# Mutating a nanobody against Salmonella RuvC

The target was crossover junction endodeoxyribonuclease RuvC from Salmonella gallinarum.

Target sequence: MSIILGIDPGSRITGYGVIRQVGRQLTYLGSGCIRTKVDDLPSRLKLIYAGVTEIITQFQPDYFAIEQVFMAKNADSALKLGQARGVAIVAAVNQELPVFEYAARQVKQTVVGIGSAEKSQVQHMVRTLLKLPANPQADAADALAIAITHCHVSQNAMQMSESRLNLARGRLR

Starting nanobody, numbered sequentially along the chain: DVQLVESGGGLVQPGGSLRLSCAASGFTDSILQWSWFRQAPGKEREFIGAIFIVLGNTYYADSEKGRFTISRDNSKNTLYLQMNSLRPEDTAVYYCAAIPVNSARLRNPKYYWGQGTLVTVSS

All structures and outcomes here were computed rather than measured, so real binding may differ.

## 1. Leu32→Ile, Ile53→Val and Val54→Ile

These mutations exchanged similar aliphatic side chains in CDR1 (position 32) and CDR2 (53 and 54). The starting nanobody had no reliable placement, so its contacts were unknown. Afterwards, the binder was predicted to hold on more tightly, and this became the working design.

Ile32 rested against target Ala50, Thr53 and Glu54, and Ile54 against Ala50, Gly51 and Glu54 of the same target helix. Binder residues 53 and 54 also made backbone hydrogen bonds to target Glu54. Alanine and glycine leave a shallow patch on a helix, which the isoleucines probably fitted well, though no single mutation could be credited.

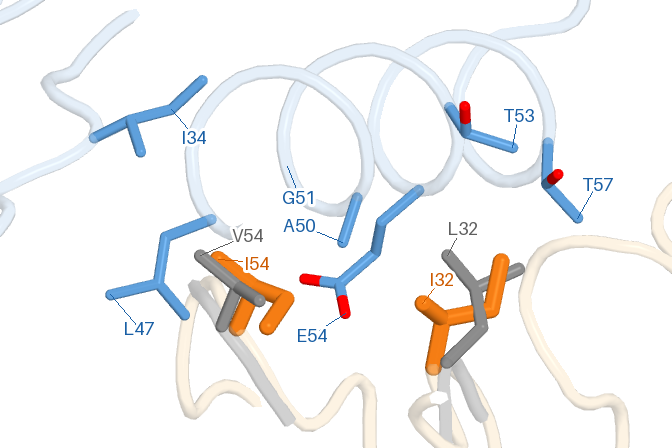
Val54→Ile and Leu32→Ile near target Ala50, Gly51, Thr53 and Glu54, with old side chains gray, new ones orange and target residues blue. These views use one predicted model apiece and draw its polar contacts as dashes; only those that persist from model to model count as bonds in the text.

## 2. Trp34→Met, Leu106→Arg and Arg107→Gly

Trp34 in CDR1 had no consistent target contact. In CDR3, Leu106 lay against target Gln60 and made backbone hydrogen bonds to it and Gln95, while Arg107 grazed target Gln60 and Asp62. The sequence containing these mutations bound more tightly in the model and was carried forward.

Arg106 packed against target Ile56 and Leu97, hydrogen-bonded to the backbone of target Pro61 and kept the Gln95 bond. Gly107 made a backbone hydrogen bond to target Gln60, while Met34 found no steady partner. Arginine's greasy stem and polar tip plausibly suited this mixed surface, although the other mutations may have contributed.

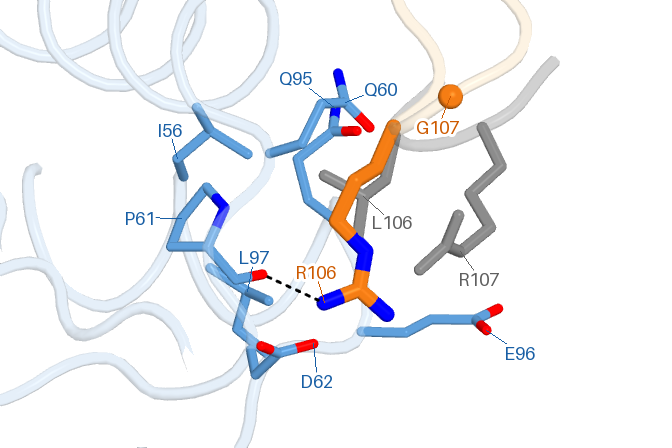
Leu106→Arg and Arg107→Gly near target Ile56, Gln60, Pro61 and Leu97.

## 3. Asp29→Ser

Asp29 in CDR1 made no lasting contact with the target. Replacing it with serine was predicted to roughly preserve affinity, and the working design stayed as it was.

Ser29 was equally uninvolved, which probably explained why removing the charge mattered little. Ile32's contact with target Thr53 and Gly107's bond to target Gln60 dropped out without evident cost.

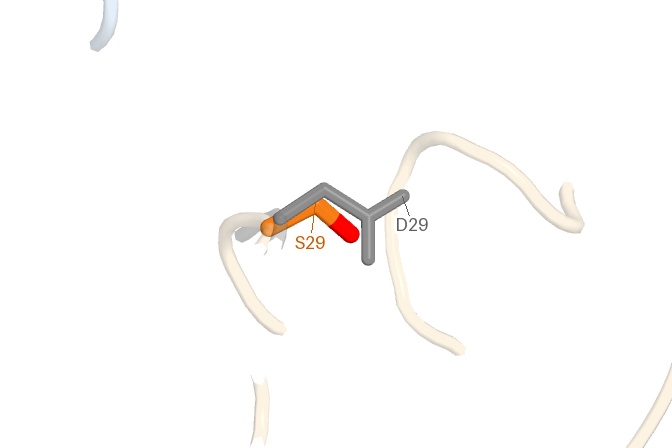
Asp29→Ser, with no target residue close enough to draw.

## 4. Phe52→His, Val101→Phe and Arg106→Gln

Phe52 in CDR2 had leaned on target Glu54 and Gln58, Val101 in CDR3 on target Tyr49, Ala50 and Thr53, and Arg106 on target Ile56 and Leu97. In the model, these mutations appeared to leave the binder far worse at binding, and they were dropped.

The nanobody could no longer be placed reliably. Phenylalanine may have been too bulky at 101, or glutamine too short at 106, but the effects could not be separated.

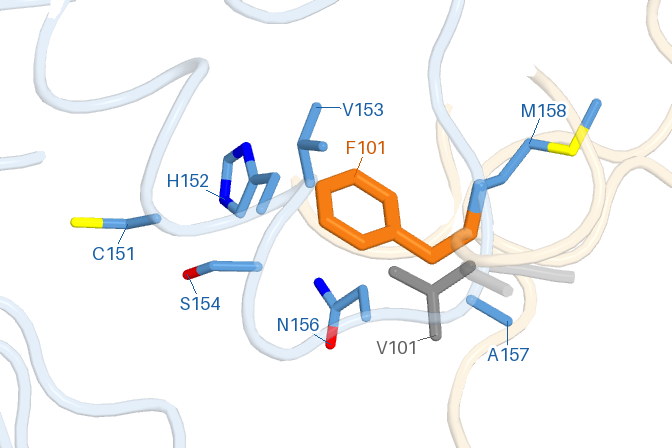
Val101→Phe near target His152, Val153 and Ala157, with the old binder overlaid on the new pose.

## 5. Ile32→Arg

This mutation replaced the isoleucine lying against target Ala50, Thr53 and Glu54. Predicted affinity afterwards was greatly reduced, so Ile32 stayed.

No trustworthy pose emerged. As a lone mutation, this showed that position 32 was sensitive. Even with target Glu54 nearby, a long, charged side chain apparently could not replace compact hydrophobic packing.

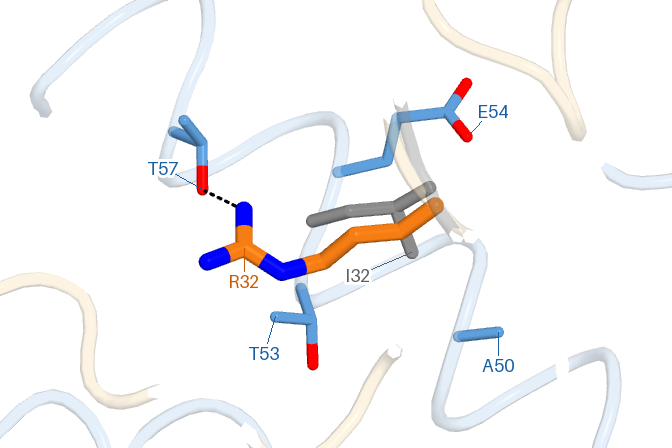
Ile32→Arg near target Ala50, Thr53, Glu54 and Thr57.

## 6. Ile54→Glu, Leu55→His and Ala104→Ser

In CDR2, Ile54 had covered target Leu47, Ala50, Gly51 and Glu54, and Leu55 had touched target Tyr16, Glu54 and Ile55. Ala104 in CDR3 had a backbone hydrogen bond to target Gln95. After the mutations, the binder was expected to hold on far more loosely than the working design, which was retained.

The placement was too uncertain to assign contacts. A likely problem was putting polar groups on a hydrophobic patch, especially a negative charge beside the target's own Glu54.

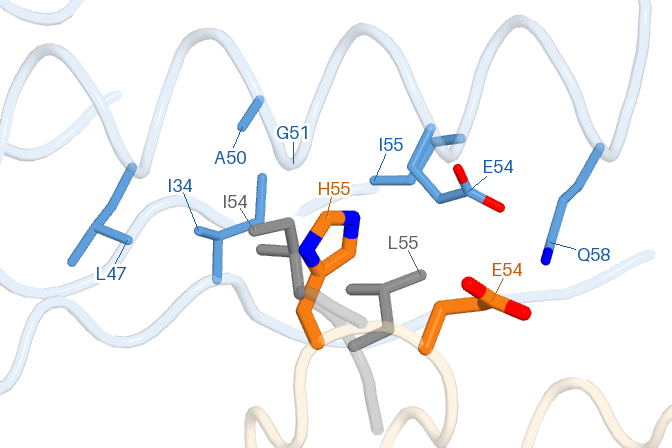
Leu55→His and Ile54→Glu near target Leu47, Gly51, Glu54 and Ile55.

## 7. Gly107→Tyr

Gly107 had offered target Gln60 a backbone hydrogen bond. The sequence containing tyrosine bound with about the same computed tightness, and glycine was kept.

Tyr107 only brushed target Gln60, but binder Arg106 picked up a backbone hydrogen bond to that residue. One interaction may simply have replaced the other.

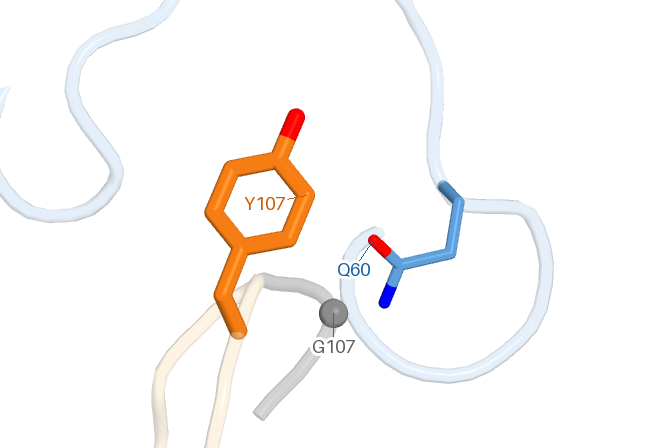
Gly107→Tyr beside target Gln60.

## 8. Ser30→Gln

Ser30 in CDR1 had just skimmed target Lys46 and Ala50. Glutamine was predicted to enhance affinity slightly, and it joined the working design.

Gln30 settled against target Ala50. Its extra length probably added a little packing at the edge of the interface.

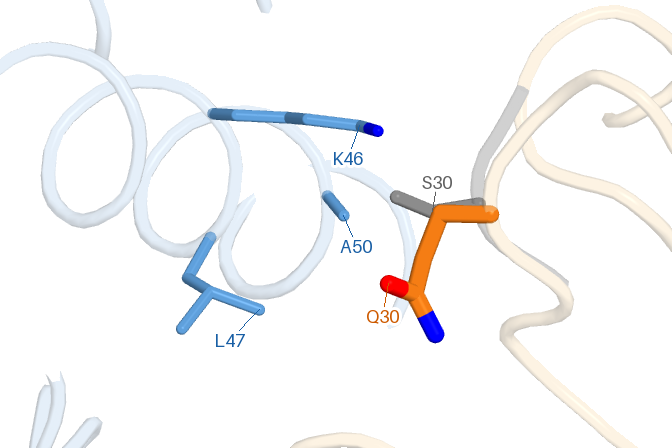
Ser30→Gln near target Lys46, Leu47 and Ala50.

## 9. Gln30→Lys, Phe52→Arg and Leu55→Tyr

Gln30 had contacted target Ala50, Phe52 target Glu54 and Gln58, and Leu55 target Tyr16, Glu54 and Ile55. In the model, the combination left the binder far worse at binding, and it was discarded.

There was no dependable pose to explain the loss. Tyrosine might have overfilled leucine's site, but the added positive charges could also have been responsible.

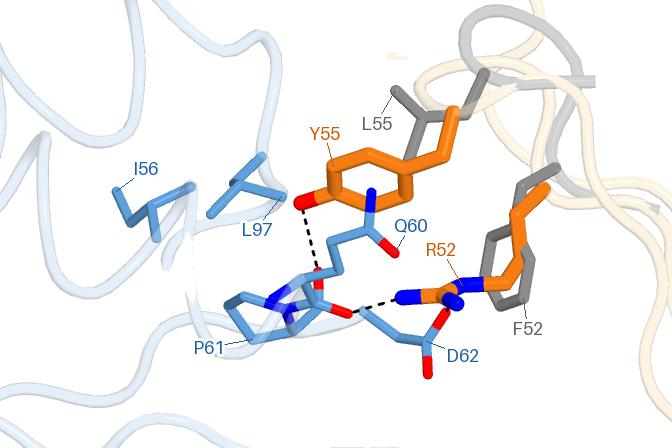
Leu55→Tyr and Phe52→Arg near target Ile56, Gln60 and Asp62, with the old binder overlaid on the new pose.

## 10. Gln30→Ser, Ile32→Val and Ile54→Val

These mutations shortened three side chains gathered around target Ala50, with Ile32 also reaching target Thr53. Expected affinity afterwards was reduced, so the longer residues stayed.

Ser30 made only glancing contacts and Val32 missed target Thr53, while Val54 kept its predecessor's partners. Elsewhere, Leu55 lost target Tyr16 and Val101 lost target Ala50. The fit along the helix probably slackened, and new CDR3 contacts with target Asn94 and Gln95 did not compensate.

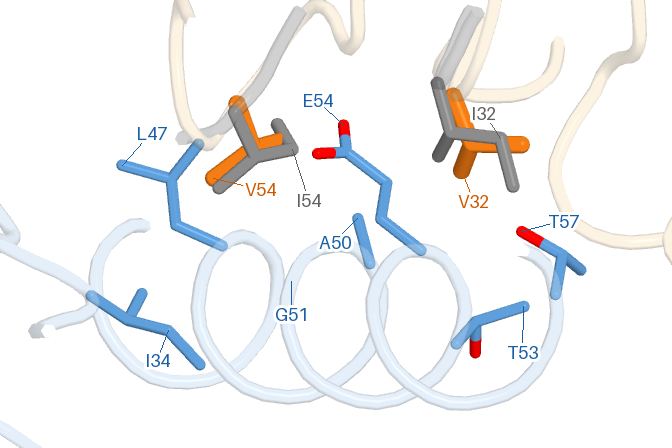
Ile54→Val and Ile32→Val near target Ala50, Gly51, Thr53 and Glu54.

## 11. Leu55→His, Val101→Ser and Arg106→Gln

Leu55 had sat by target Tyr16 and Ile55, Val101 by target Tyr49, Ala50 and Thr53, and Arg106 by target Ile56 and Leu97. After the mutations, the modelled binder held on far more loosely, and none was adopted.

No convincing arrangement was found. Each mutation reduced nonpolar surface at a packing site, a plausible shared cause.

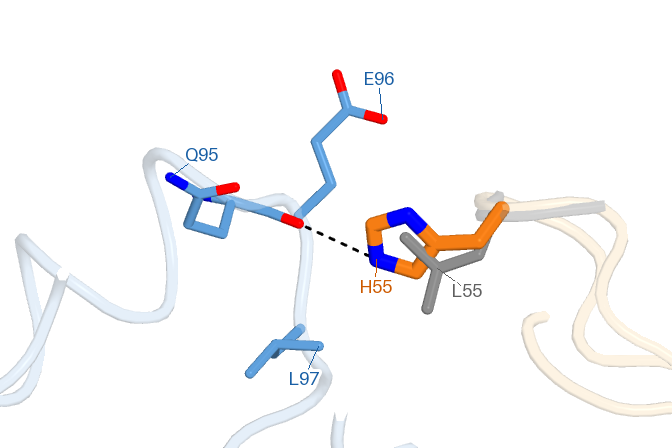
Leu55→His near target Gln95, Glu96 and Leu97, with the old binder overlaid on the new pose.

## 12. Ile32→Lys, Val53→Tyr and Ile54→His

Both isoleucines had packed around target Ala50, and binder Val53 and Ile54 had backbone hydrogen bonds to target Glu54. The sequence containing these mutations was predicted to bind far more loosely and was set aside.

Its position on the target was unresolved. Lysine at 32 echoed the arginine of design 5 and may have sufficed, though the new CDR2 rings could also have crowded the helix.

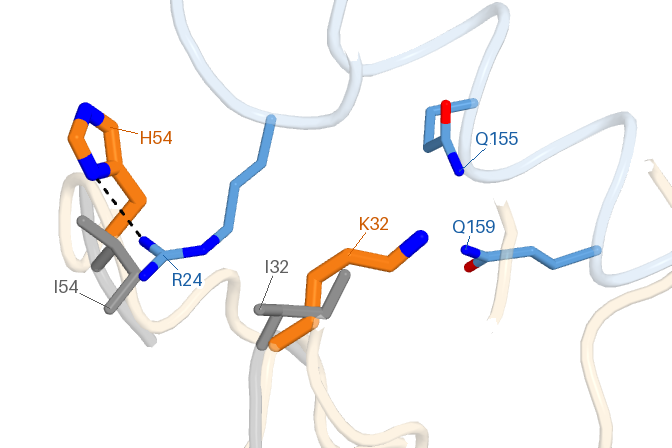
Ile54→His and Ile32→Lys near target Arg24, Gln155 and Gln159, with the old binder overlaid on the new pose.

## 13. Phe52→His, Val53→His and Ile54→Ser

All three original CDR2 residues had engaged target Glu54, through packing or backbone hydrogen bonds. Compared with the working design, the mutations were predicted to reduce affinity sharply, and they were not kept.

The contacts could not be read with confidence. Making this stretch polar probably cost the packing of binder Ile54 and may have reshaped the loop.

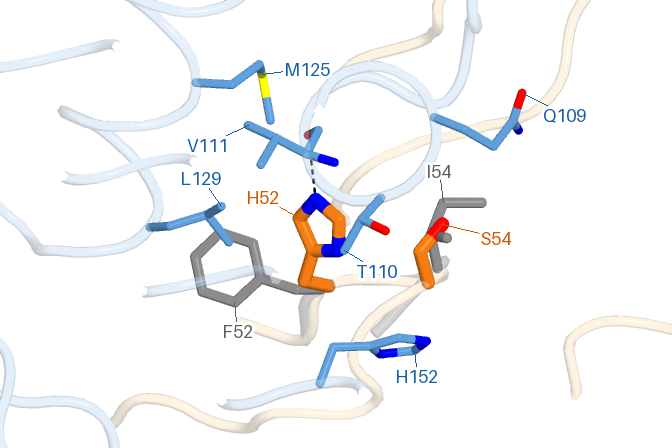
Ile54→Ser and Phe52→His near target Thr110, Val111 and Met125, with the old binder overlaid on the new pose.

## 14. Gln30→Ile, Ala104→Leu and Gly107→Tyr

Gln30 had touched target Ala50, while Ala104 and Gly107 had backbone hydrogen bonds to target Gln95 and Gln60, respectively. In the model, the mutations appeared to make binding far worse, and the working design stood.

Ile30 met target Lys46 and Ala50, and Leu104 met target Thr53 and Thr57. However, both backbone bonds vanished, Tyr107 had no steady partner, and binder Ile32 lost its packing on the helix. Since Tyr107 alone had been tolerated, Leu104 or Ile30 may have levered Ile32 away.

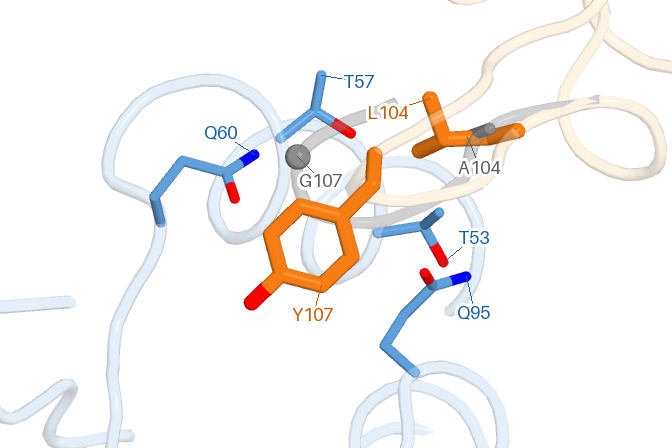
Ala104→Leu and Gly107→Tyr near target Thr53, Thr57, Gln60 and Gln95.

## 15. Phe52→Gly

This mutation removed the ring that had rested on target Glu54 and Gln58. Predicted affinity afterwards was greatly improved, and Gly52 entered the working design.

Glycine itself scarcely reached target Glu54, but nearby residues gained contacts. Binder Leu55 met target Ile34, Asn57 hydrogen-bonded to target Tyr16, and Tyr59 lay against target Gln58, although Gln30 left target Ala50. Despite making contacts of its own, the ring had probably kept the rest of CDR2 from seating fully.

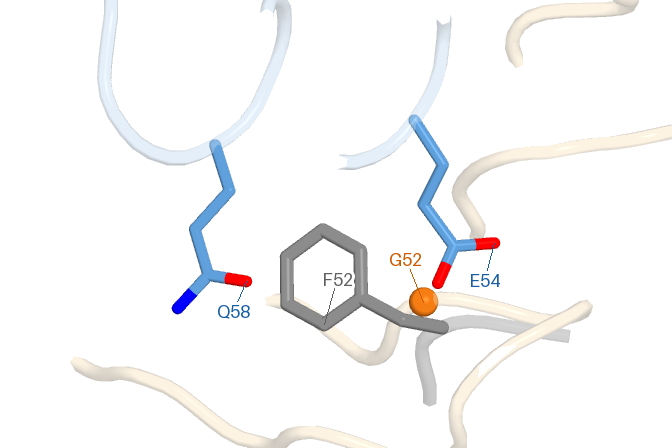
Phe52→Gly near target Glu54 and Gln58.

## 16. Ala104→Thr

Ala104 had been linked to target Gln95 by a backbone hydrogen bond. With threonine, the binder was predicted to hold on about as tightly as the working design, so alanine remained.

Thr104 touched target Thr53 and hydrogen-bonded to target Gln95, while binder Asn57 lost a hydrogen bond to target Gln58. The gain and loss may have cancelled.

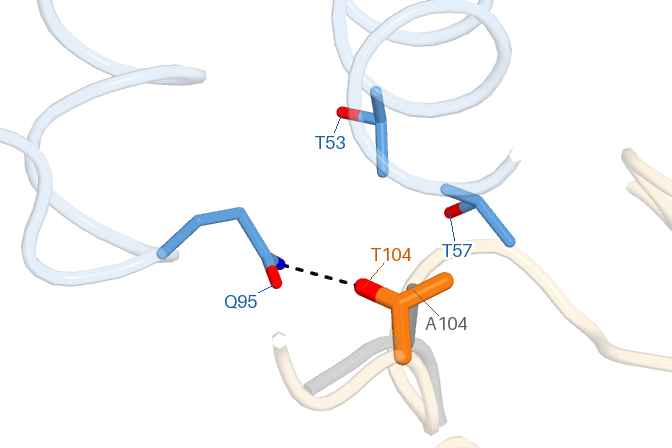
Ala104→Thr near target Thr53, Thr57 and Gln95.

## What the predictions favored

Design 15 was best overall, with far better predicted binding than the start. It carried Ser30→Gln, Leu32→Ile, Trp34→Met, Phe52→Gly, Ile53→Val, Val54→Ile, Leu106→Arg and Arg107→Gly.

Final sequence: DVQLVESGGGLVQPGGSLRLSCAASGFTDQIIQMSWFRQAPGKEREFIGAIGVILGNTYYADSEKGRFTISRDNSKNTLYLQMNSLRPEDTAVYYCAAIPVNSARRGNPKYYWGQGTLVTVSS

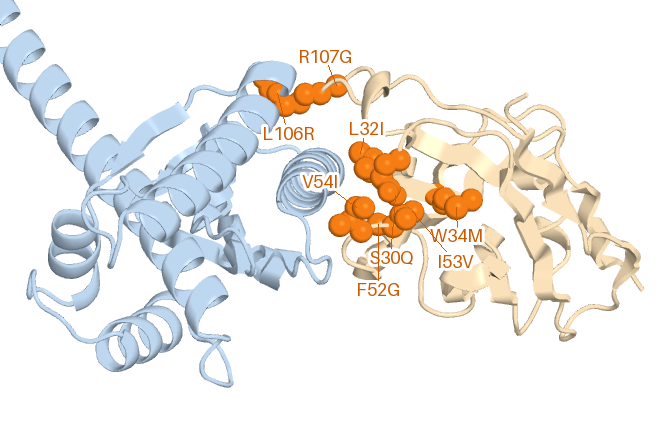
The final complex, with the target pale blue, the binder pale orange and side chains differing from the start as orange spheres.

The predictions favored medium-sized aliphatic side chains on the target helix around Ala50 to Glu54, supplied by binder Ile32, Ile54, Leu55 and Val101. Binder positions 53 to 55 added backbone hydrogen bonds to target Glu54. Glycine was strongly preferred over phenylalanine at 52, apparently letting Asn57 and Tyr59 engage target Tyr16 and Gln58.

At the neighboring target loops, the favored design used backbone hydrogen bonds from CDR3, a salt bridge from Arg105 to target Glu96, and Arg106 reaching target Pro61, Gln95 and Leu97. Binder positions 29 and 107 tolerated their single mutations, and 104 accepted threonine.

The clearest thing to avoid was arginine at 32. On the less specific evidence of combined mutations, the predictions also disfavored polar or aromatic replacements at 54, 55 and 101, shortening both isoleucines to valine, leucine at 104 and glutamine at 106.